The target is the large-subunit ribosomal protein L7AE from Eubacteriaceae.

Target sequence: MLDELKAGIVVVGTRQTVKTVKANEARLVYLAKDADGHITDEVESACKNNNVEIIYVDSMEDLGQACGIERKTAAAALLKE

Starting nanobody, numbered sequentially along its chain: EVQLVESGGGLVQTGDSLRLSCAASGSSVSLNDMAWFRQAPGKQRELVARVMEDGSIYYADFAKVRFTISRDTAKQTVYLQMSSLRPEDTAVYYCAVIYDVRGYWGQGTQVTVSS

All structures and outcomes here are computed predictions of how the two proteins meet, not measurements.

What is your call on the nanobody swaps R50K, D54W, Y58Q and V101L: keep, cut, or indifferent? Cut; predicted binding worsens, and the starting design remains the current lead. In CDR2, K50 retains arginine's hydrogen bond to the backbone of target V10 but not C67, Q58 loses target G68, and W54 finds no steady partner. In CDR3, L101 only grazes target K19, T20 and E25, where valine sat snugly. Any of these could contribute.

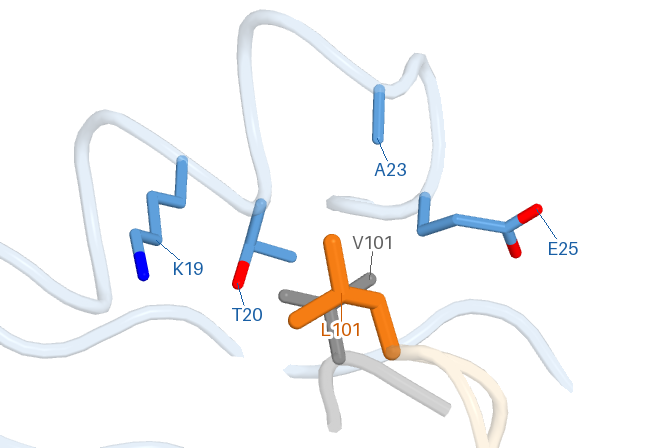
V101L near target K19, T20, A23 and E25, with the old side chain gray, the new one orange and target residues blue. These views use one predicted model apiece and draw its polar contacts as dashes; the description keeps to bonds found in a majority of the models.

Can you tell whether M52I affects how the nanobody binds? It seems to: modelled binding weakens. The CDR2 methionine rests on I69 in a target loop, whereas isoleucine merely brushes target R71. The shorter, branched side chain may lack the reach.

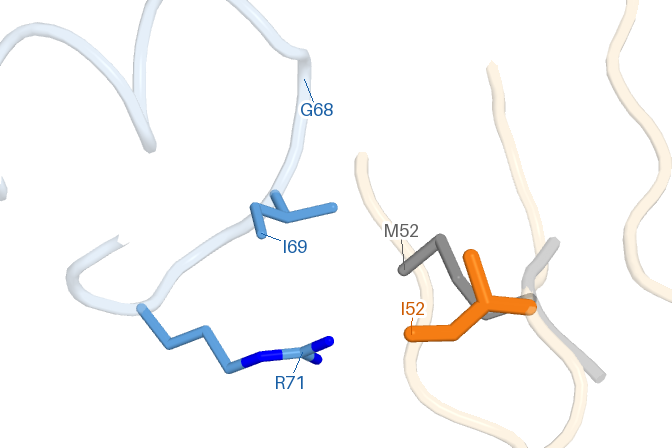
M52I near target G68, I69 and R71.

Do Y58F, A96V, G103T and Y104R together impair binding? Yes, predicted binding is badly impaired, with no reliable pose left. In the current lead, Y58 lies against target G68 and I69, while the other three, all in CDR3, lie near target I9. Extra bulk there could interfere, but no swap is isolated.

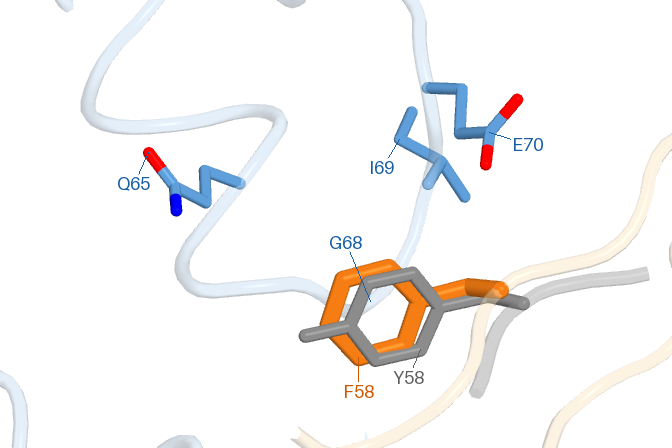
Y58F near target Q65, G68, I69 and E70.

Would you keep G103D, cut it, or be indifferent? Cut; predicted binding worsens greatly, and the complex cannot be modelled with confidence. The glycine skims target I9 and L79. Aspartate may crowd a charge against these hydrophobic residues, or the loop may need glycine's backbone freedom.

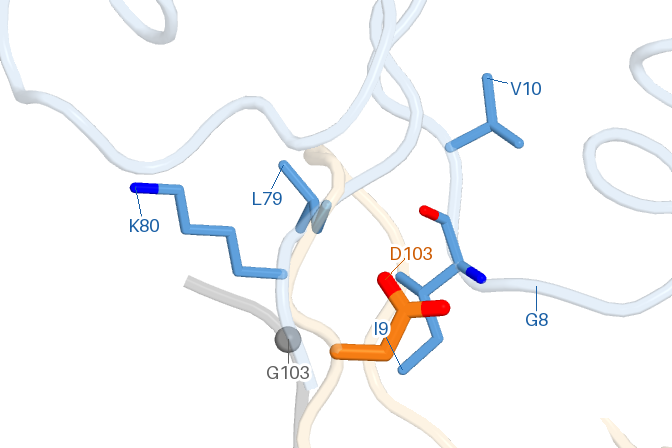
G103D laid onto the earlier pose, near target G8, I9 and L79.

Do A96G, D100W, R102T and Y104K affect binding? They seem to: computed binding weakens sharply, and the pose becomes uncertain. These swaps remove the CDR3 charges that pair D100 with target K19 and R102 with target E25, along with the methyl that A96 sets against target I9. Their separate effects are unknown.

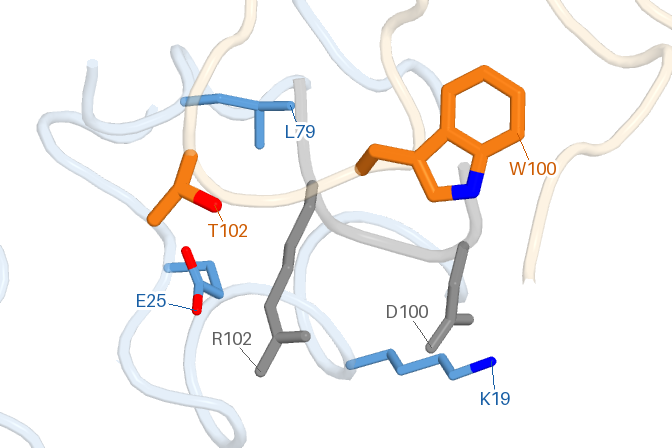
D100W and R102T laid onto the earlier pose, near target K19, E25 and L79.

Is binding impaired by D54G, Y58F, V97P and I98V? Yes, severely in the prediction, which offers no dependable pose. Valine shortens the side chain that I98 lays over target I9 and V11, and proline next door could distort the base of CDR3. The CDR2 swaps may matter too.

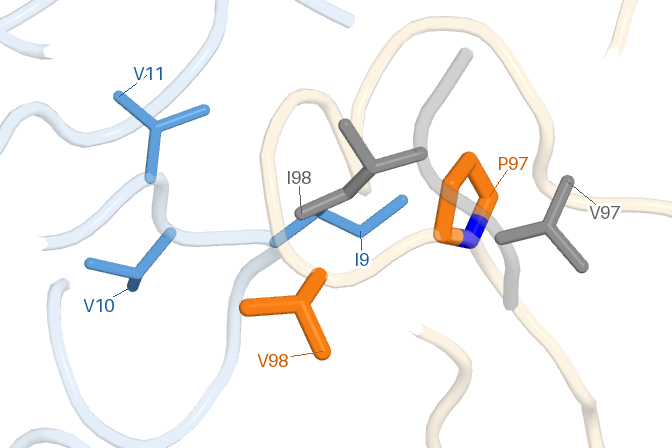
I98V and V97P laid onto the earlier pose, near target I9, V10 and V11.

What is your call on Y58W? Keep; predicted binding improves, and this becomes the current lead. Tryptophan holds tyrosine's contacts with target G68 and I69 and also reaches K6 on a target helix, probably because its ring system is broader. Framework L47 now packs against K6 and makes a backbone hydrogen bond with it, although nanobody Q44 lets go of target D3.

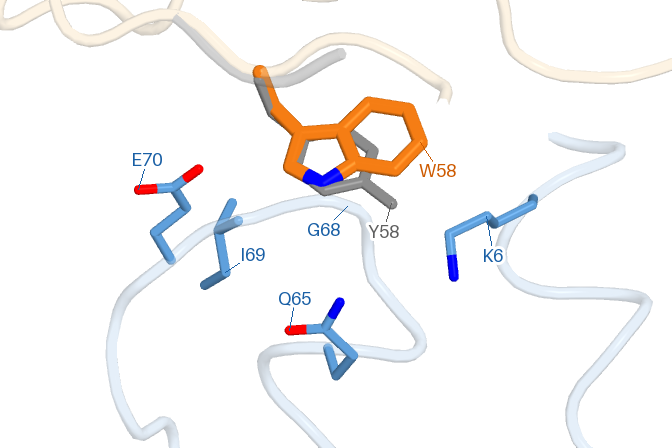
Y58W near target K6, G68, I69 and E70.

Can you tell whether W58N, A96Y, V101T and R102D affect binding? They seem to: modelled binding is far weaker, with no trustworthy pose. The broad ring at 58 is gone, a bulky tyrosine replaces the alanine against target I9, and an acid replaces the arginine paired with target E25. Lost packing, crowding and repulsion are all plausible.

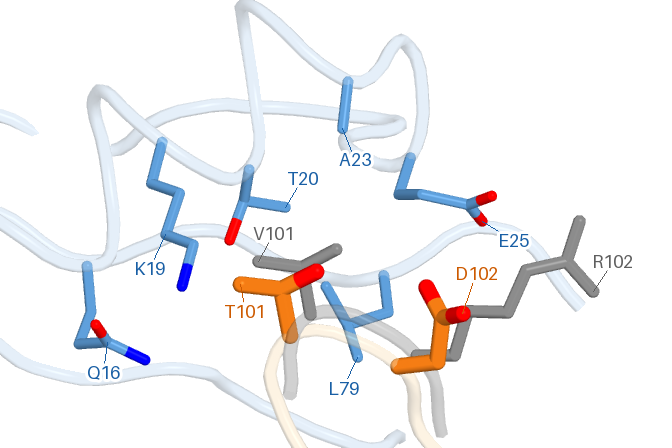
R102D and V101T laid onto the earlier pose, near target K19, T20 and E25.

Do R50K, V97S, G103T and Y104V impair binding? Yes, predicted binding suffers heavily, and the nanobody has no clear placement. Lysine lacks the forked tip with which R50 can bridge the backbone at target V10 and C67. Threonine also adds bulk beside target I9 and L79, so the blame cannot be assigned.

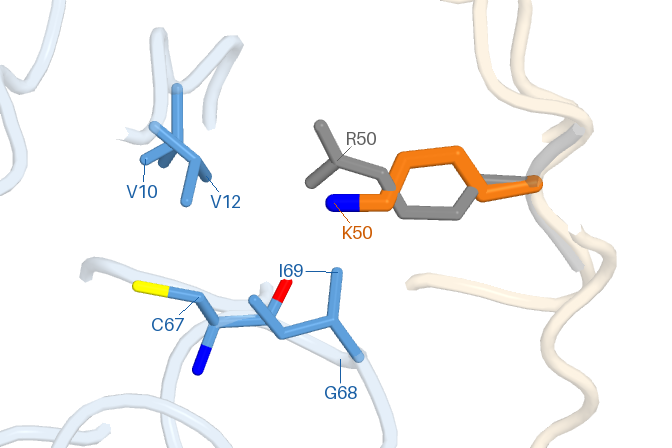
R50K laid onto the earlier pose, near target V10, C67 and I69.

Should W58R, D100T, V101L and R102Y be kept, cut, or shrugged off? Cut; computed binding is much worse and the pose unreliable. The swaps remove the ring lying on target K6, G68 and I69, drop the charges facing target K19 and E25, and enlarge the residue against target T20. Which matters most is unclear.

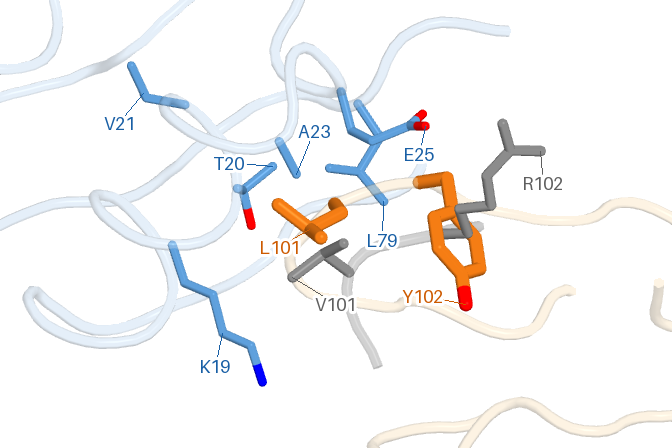
V101L and R102Y laid onto the earlier pose, near target K19, T20 and E25.

Does M52E affect how the nanobody binds? It seems to: predicted binding weakens greatly, and no convincing pose emerges. Glutamate puts a charge where methionine touches hydrophobic target I69, which may be costly in this particular design.

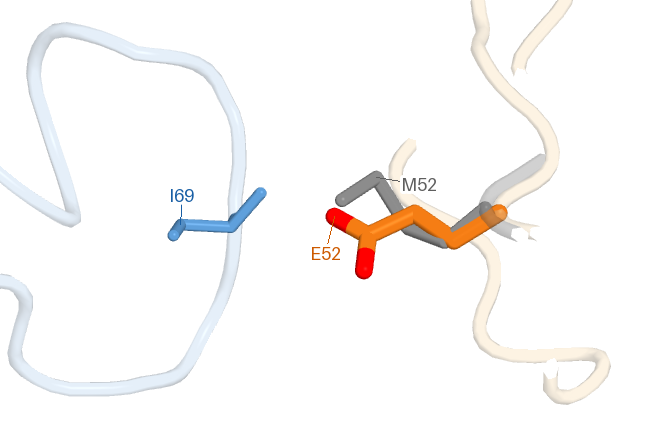
M52E laid onto the earlier pose, near target I69.

Do D54E, I98M, V101I and G103V impair binding? Yes, modelled binding is strongly impaired, leaving the pose in doubt. In the current lead, D54 forms a salt bridge with target R71, I98 covers target I9 and V11, and V101 meets target K19 and T20. The swaps largely preserve chemistry but change shape, and glycine 103 is lost again, so poor fit is a possible cause.

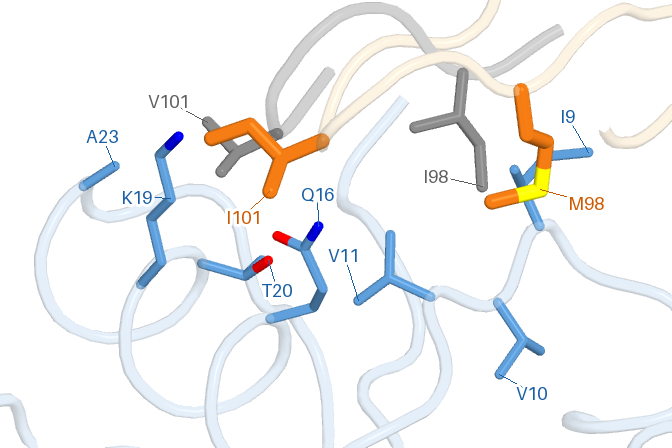
V101I and I98M near target I9, V11, K19 and T20.

What is your call on I98T, Y99P, D100G and R102K? Cut; predicted binding worsens markedly. T98 only skims target I9 and V11, G100 cannot pair with target K19, and K102 hardly reaches target E25. Position 99 has no steady contact before or after, but proline beside a new glycine could reshape CDR3.

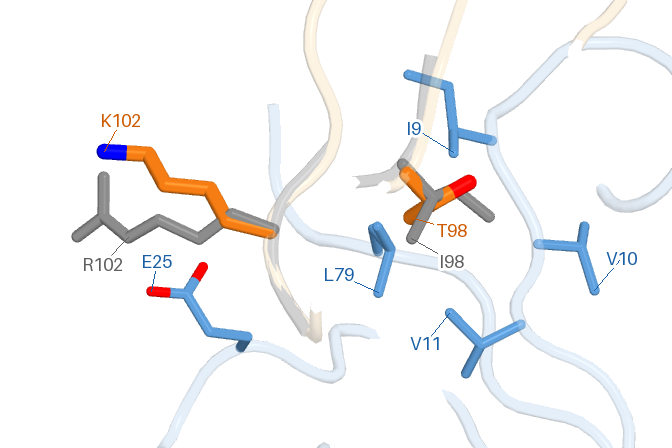
I98T and R102K near target I9, V11, E25 and L79.

Can you tell whether S28D, M52E, V101T and R102K affect binding? They seem to: predicted binding improves, and all four enter the current lead. E52 trades methionine's contact with target I69 for a salt bridge to target R71. T101 still rests on target K19 and T20, K102 touches target E25 without a salt bridge, and D28 in CDR1 has no steady partner.

Elsewhere, nanobody Q44 regains target D3 and I98 gains target L79, while the D100 salt bridge and the packing on target K6 disappear. No single swap earns the credit. M52E alone fared far worse, so its effect apparently depends on the others, in a way the contacts do not explain.

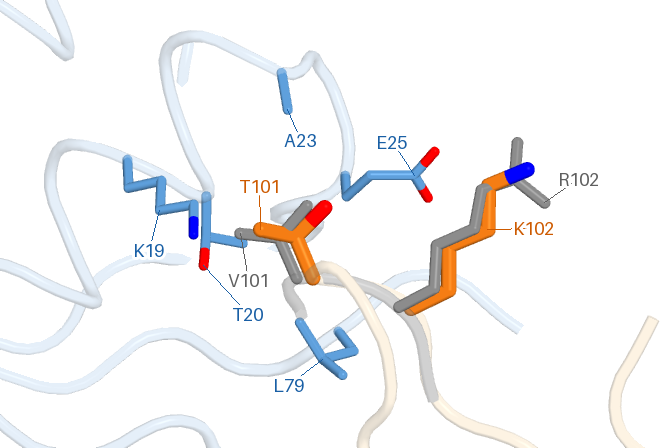
V101T and R102K near target K19, T20 and E25.

Does I98T by itself impair binding? No; predicted binding stays about the same, and the current lead keeps isoleucine. Threonine's contact with target I9, V11 and L79 is lighter, while nanobody R50 gains packing on target I69, perhaps compensating. This suggests that I98T alone does not explain the earlier drop when it came with Y99P, D100G and R102K.

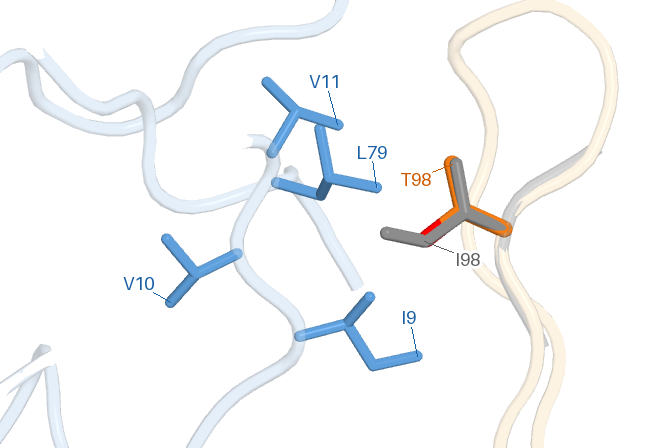
I98T near target I9, V10, V11 and L79.

Is S30G one to keep, one to cut, or a matter of indifference? Indifferent; computed binding is essentially flat, and the swap is not carried forward. Neither residue at this CDR1 position steadily touches the target. Nanobody I98 loses its packing on target L79 at little apparent cost.

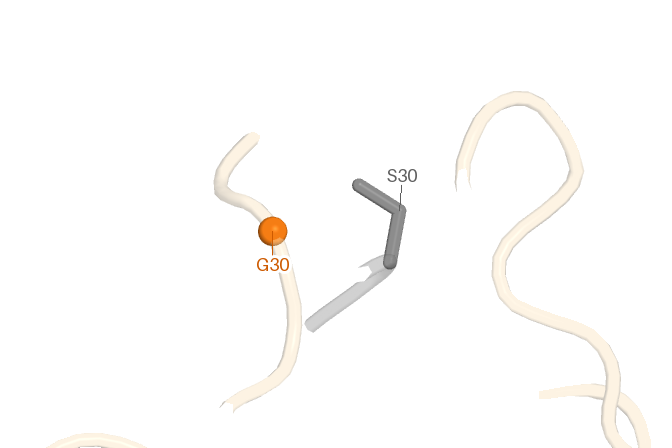
S30G, with the old binder laid onto the new pose and no target residue close enough to draw.

Does N32D affect binding? It doesn't appear to in the prediction, and the current lead stands. I98 again slips from target L79, but the new CDR1 charge, like the asparagine before it, has no steady target partner, which probably explains the tolerance.

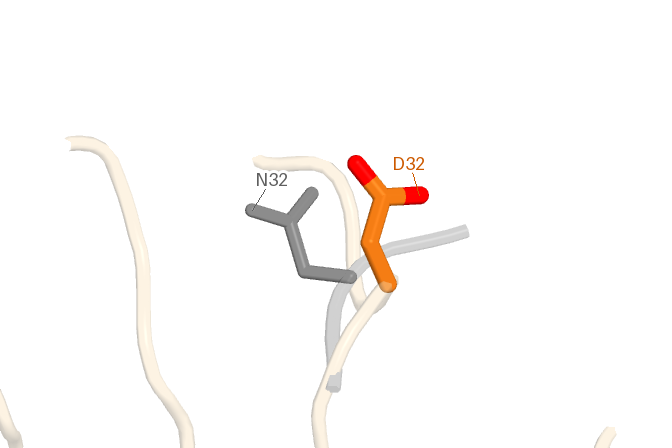
N32D, with no target residue close enough to draw.

Do I57F, A96S, V97L and Y104F impair binding? Yes, predicted binding falls steeply, with no credible pose. Serine puts a polar group where A96 meets target I9. The other original residues only brush target E70 or I9, so these contacts say little about so large a drop.

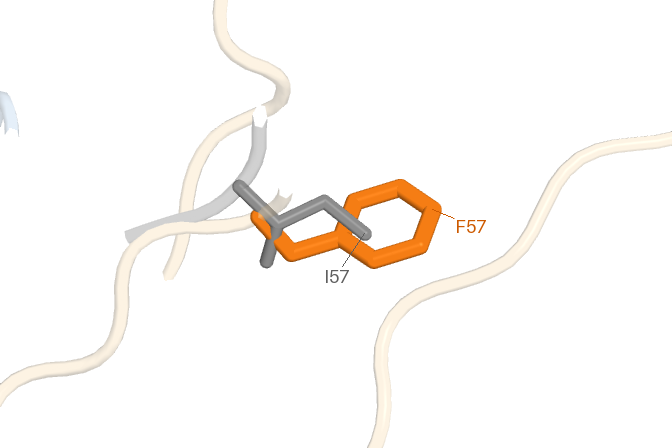
I57F laid onto the earlier pose, with no target residue close enough to draw.

What is your call on R50N? Cut; modelled binding is far worse, and the pose is no longer dependable. Asparagine can donate hydrogen bonds, but is probably too short to reach the backbone of target V10 and C67 as arginine does.

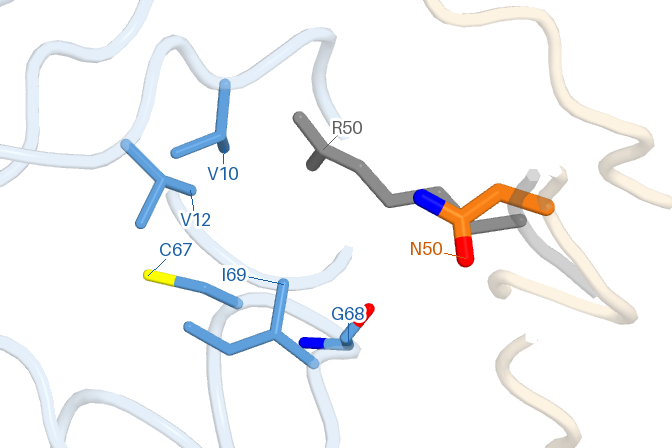
R50N laid onto the earlier pose, near target V10, C67 and I69.

The best design overall carries S28D, M52E, Y58W, V101T and R102K. Its interface is confidently modelled, and it is predicted to bind far better than the start.

Final sequence: EVQLVESGGGLVQTGDSLRLSCAASGSDVSLNDMAWFRQAPGKQRELVARVEEDGSIWYADFAKVRFTISRDTAKQTVYLQMSSLRPEDTAVYYCAVIYDTKGYWGQGTQVTVSS

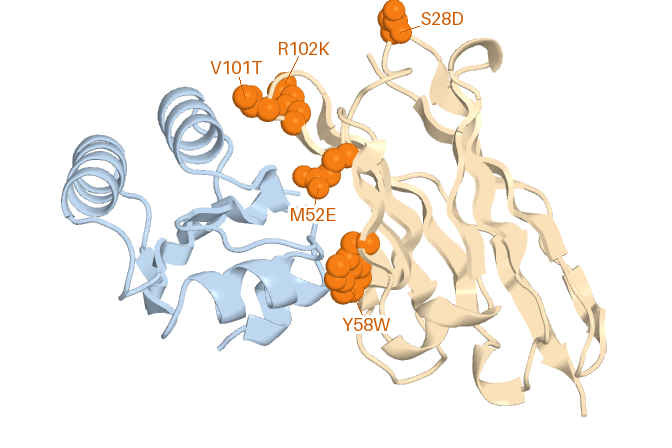
The final complex, with the target pale blue, the binder pale orange and side chains that differ from the start as orange spheres.

For this target, the predictions favor a long hydrogen-bond donor at nanobody position 50, with arginine reaching the backbone of target V10 and C67, and a broad aromatic at 58, with tryptophan covering target G68 to E70. Glutamate at 52 can pair with target R71, but is favored only alongside its companion swaps. Framework F37, Q44, R45 and W105, never varied, hold the target's stretch from D3 to I9, with R45 also pairing with target E81.

In CDR3, the favored design sets small A96 and branched I98 against the hydrophobic surface around target I9, though threonine is tolerated at 98. It has a compact residue at 101 against target K19 and T20, and a long, basic one at 102 beside target E25. The predictions argue against shortening R50, changing M52 alone to isoleucine or glutamate, and replacing G103. Every variant that changed A96 or Y104 also fared badly, though always with other swaps present.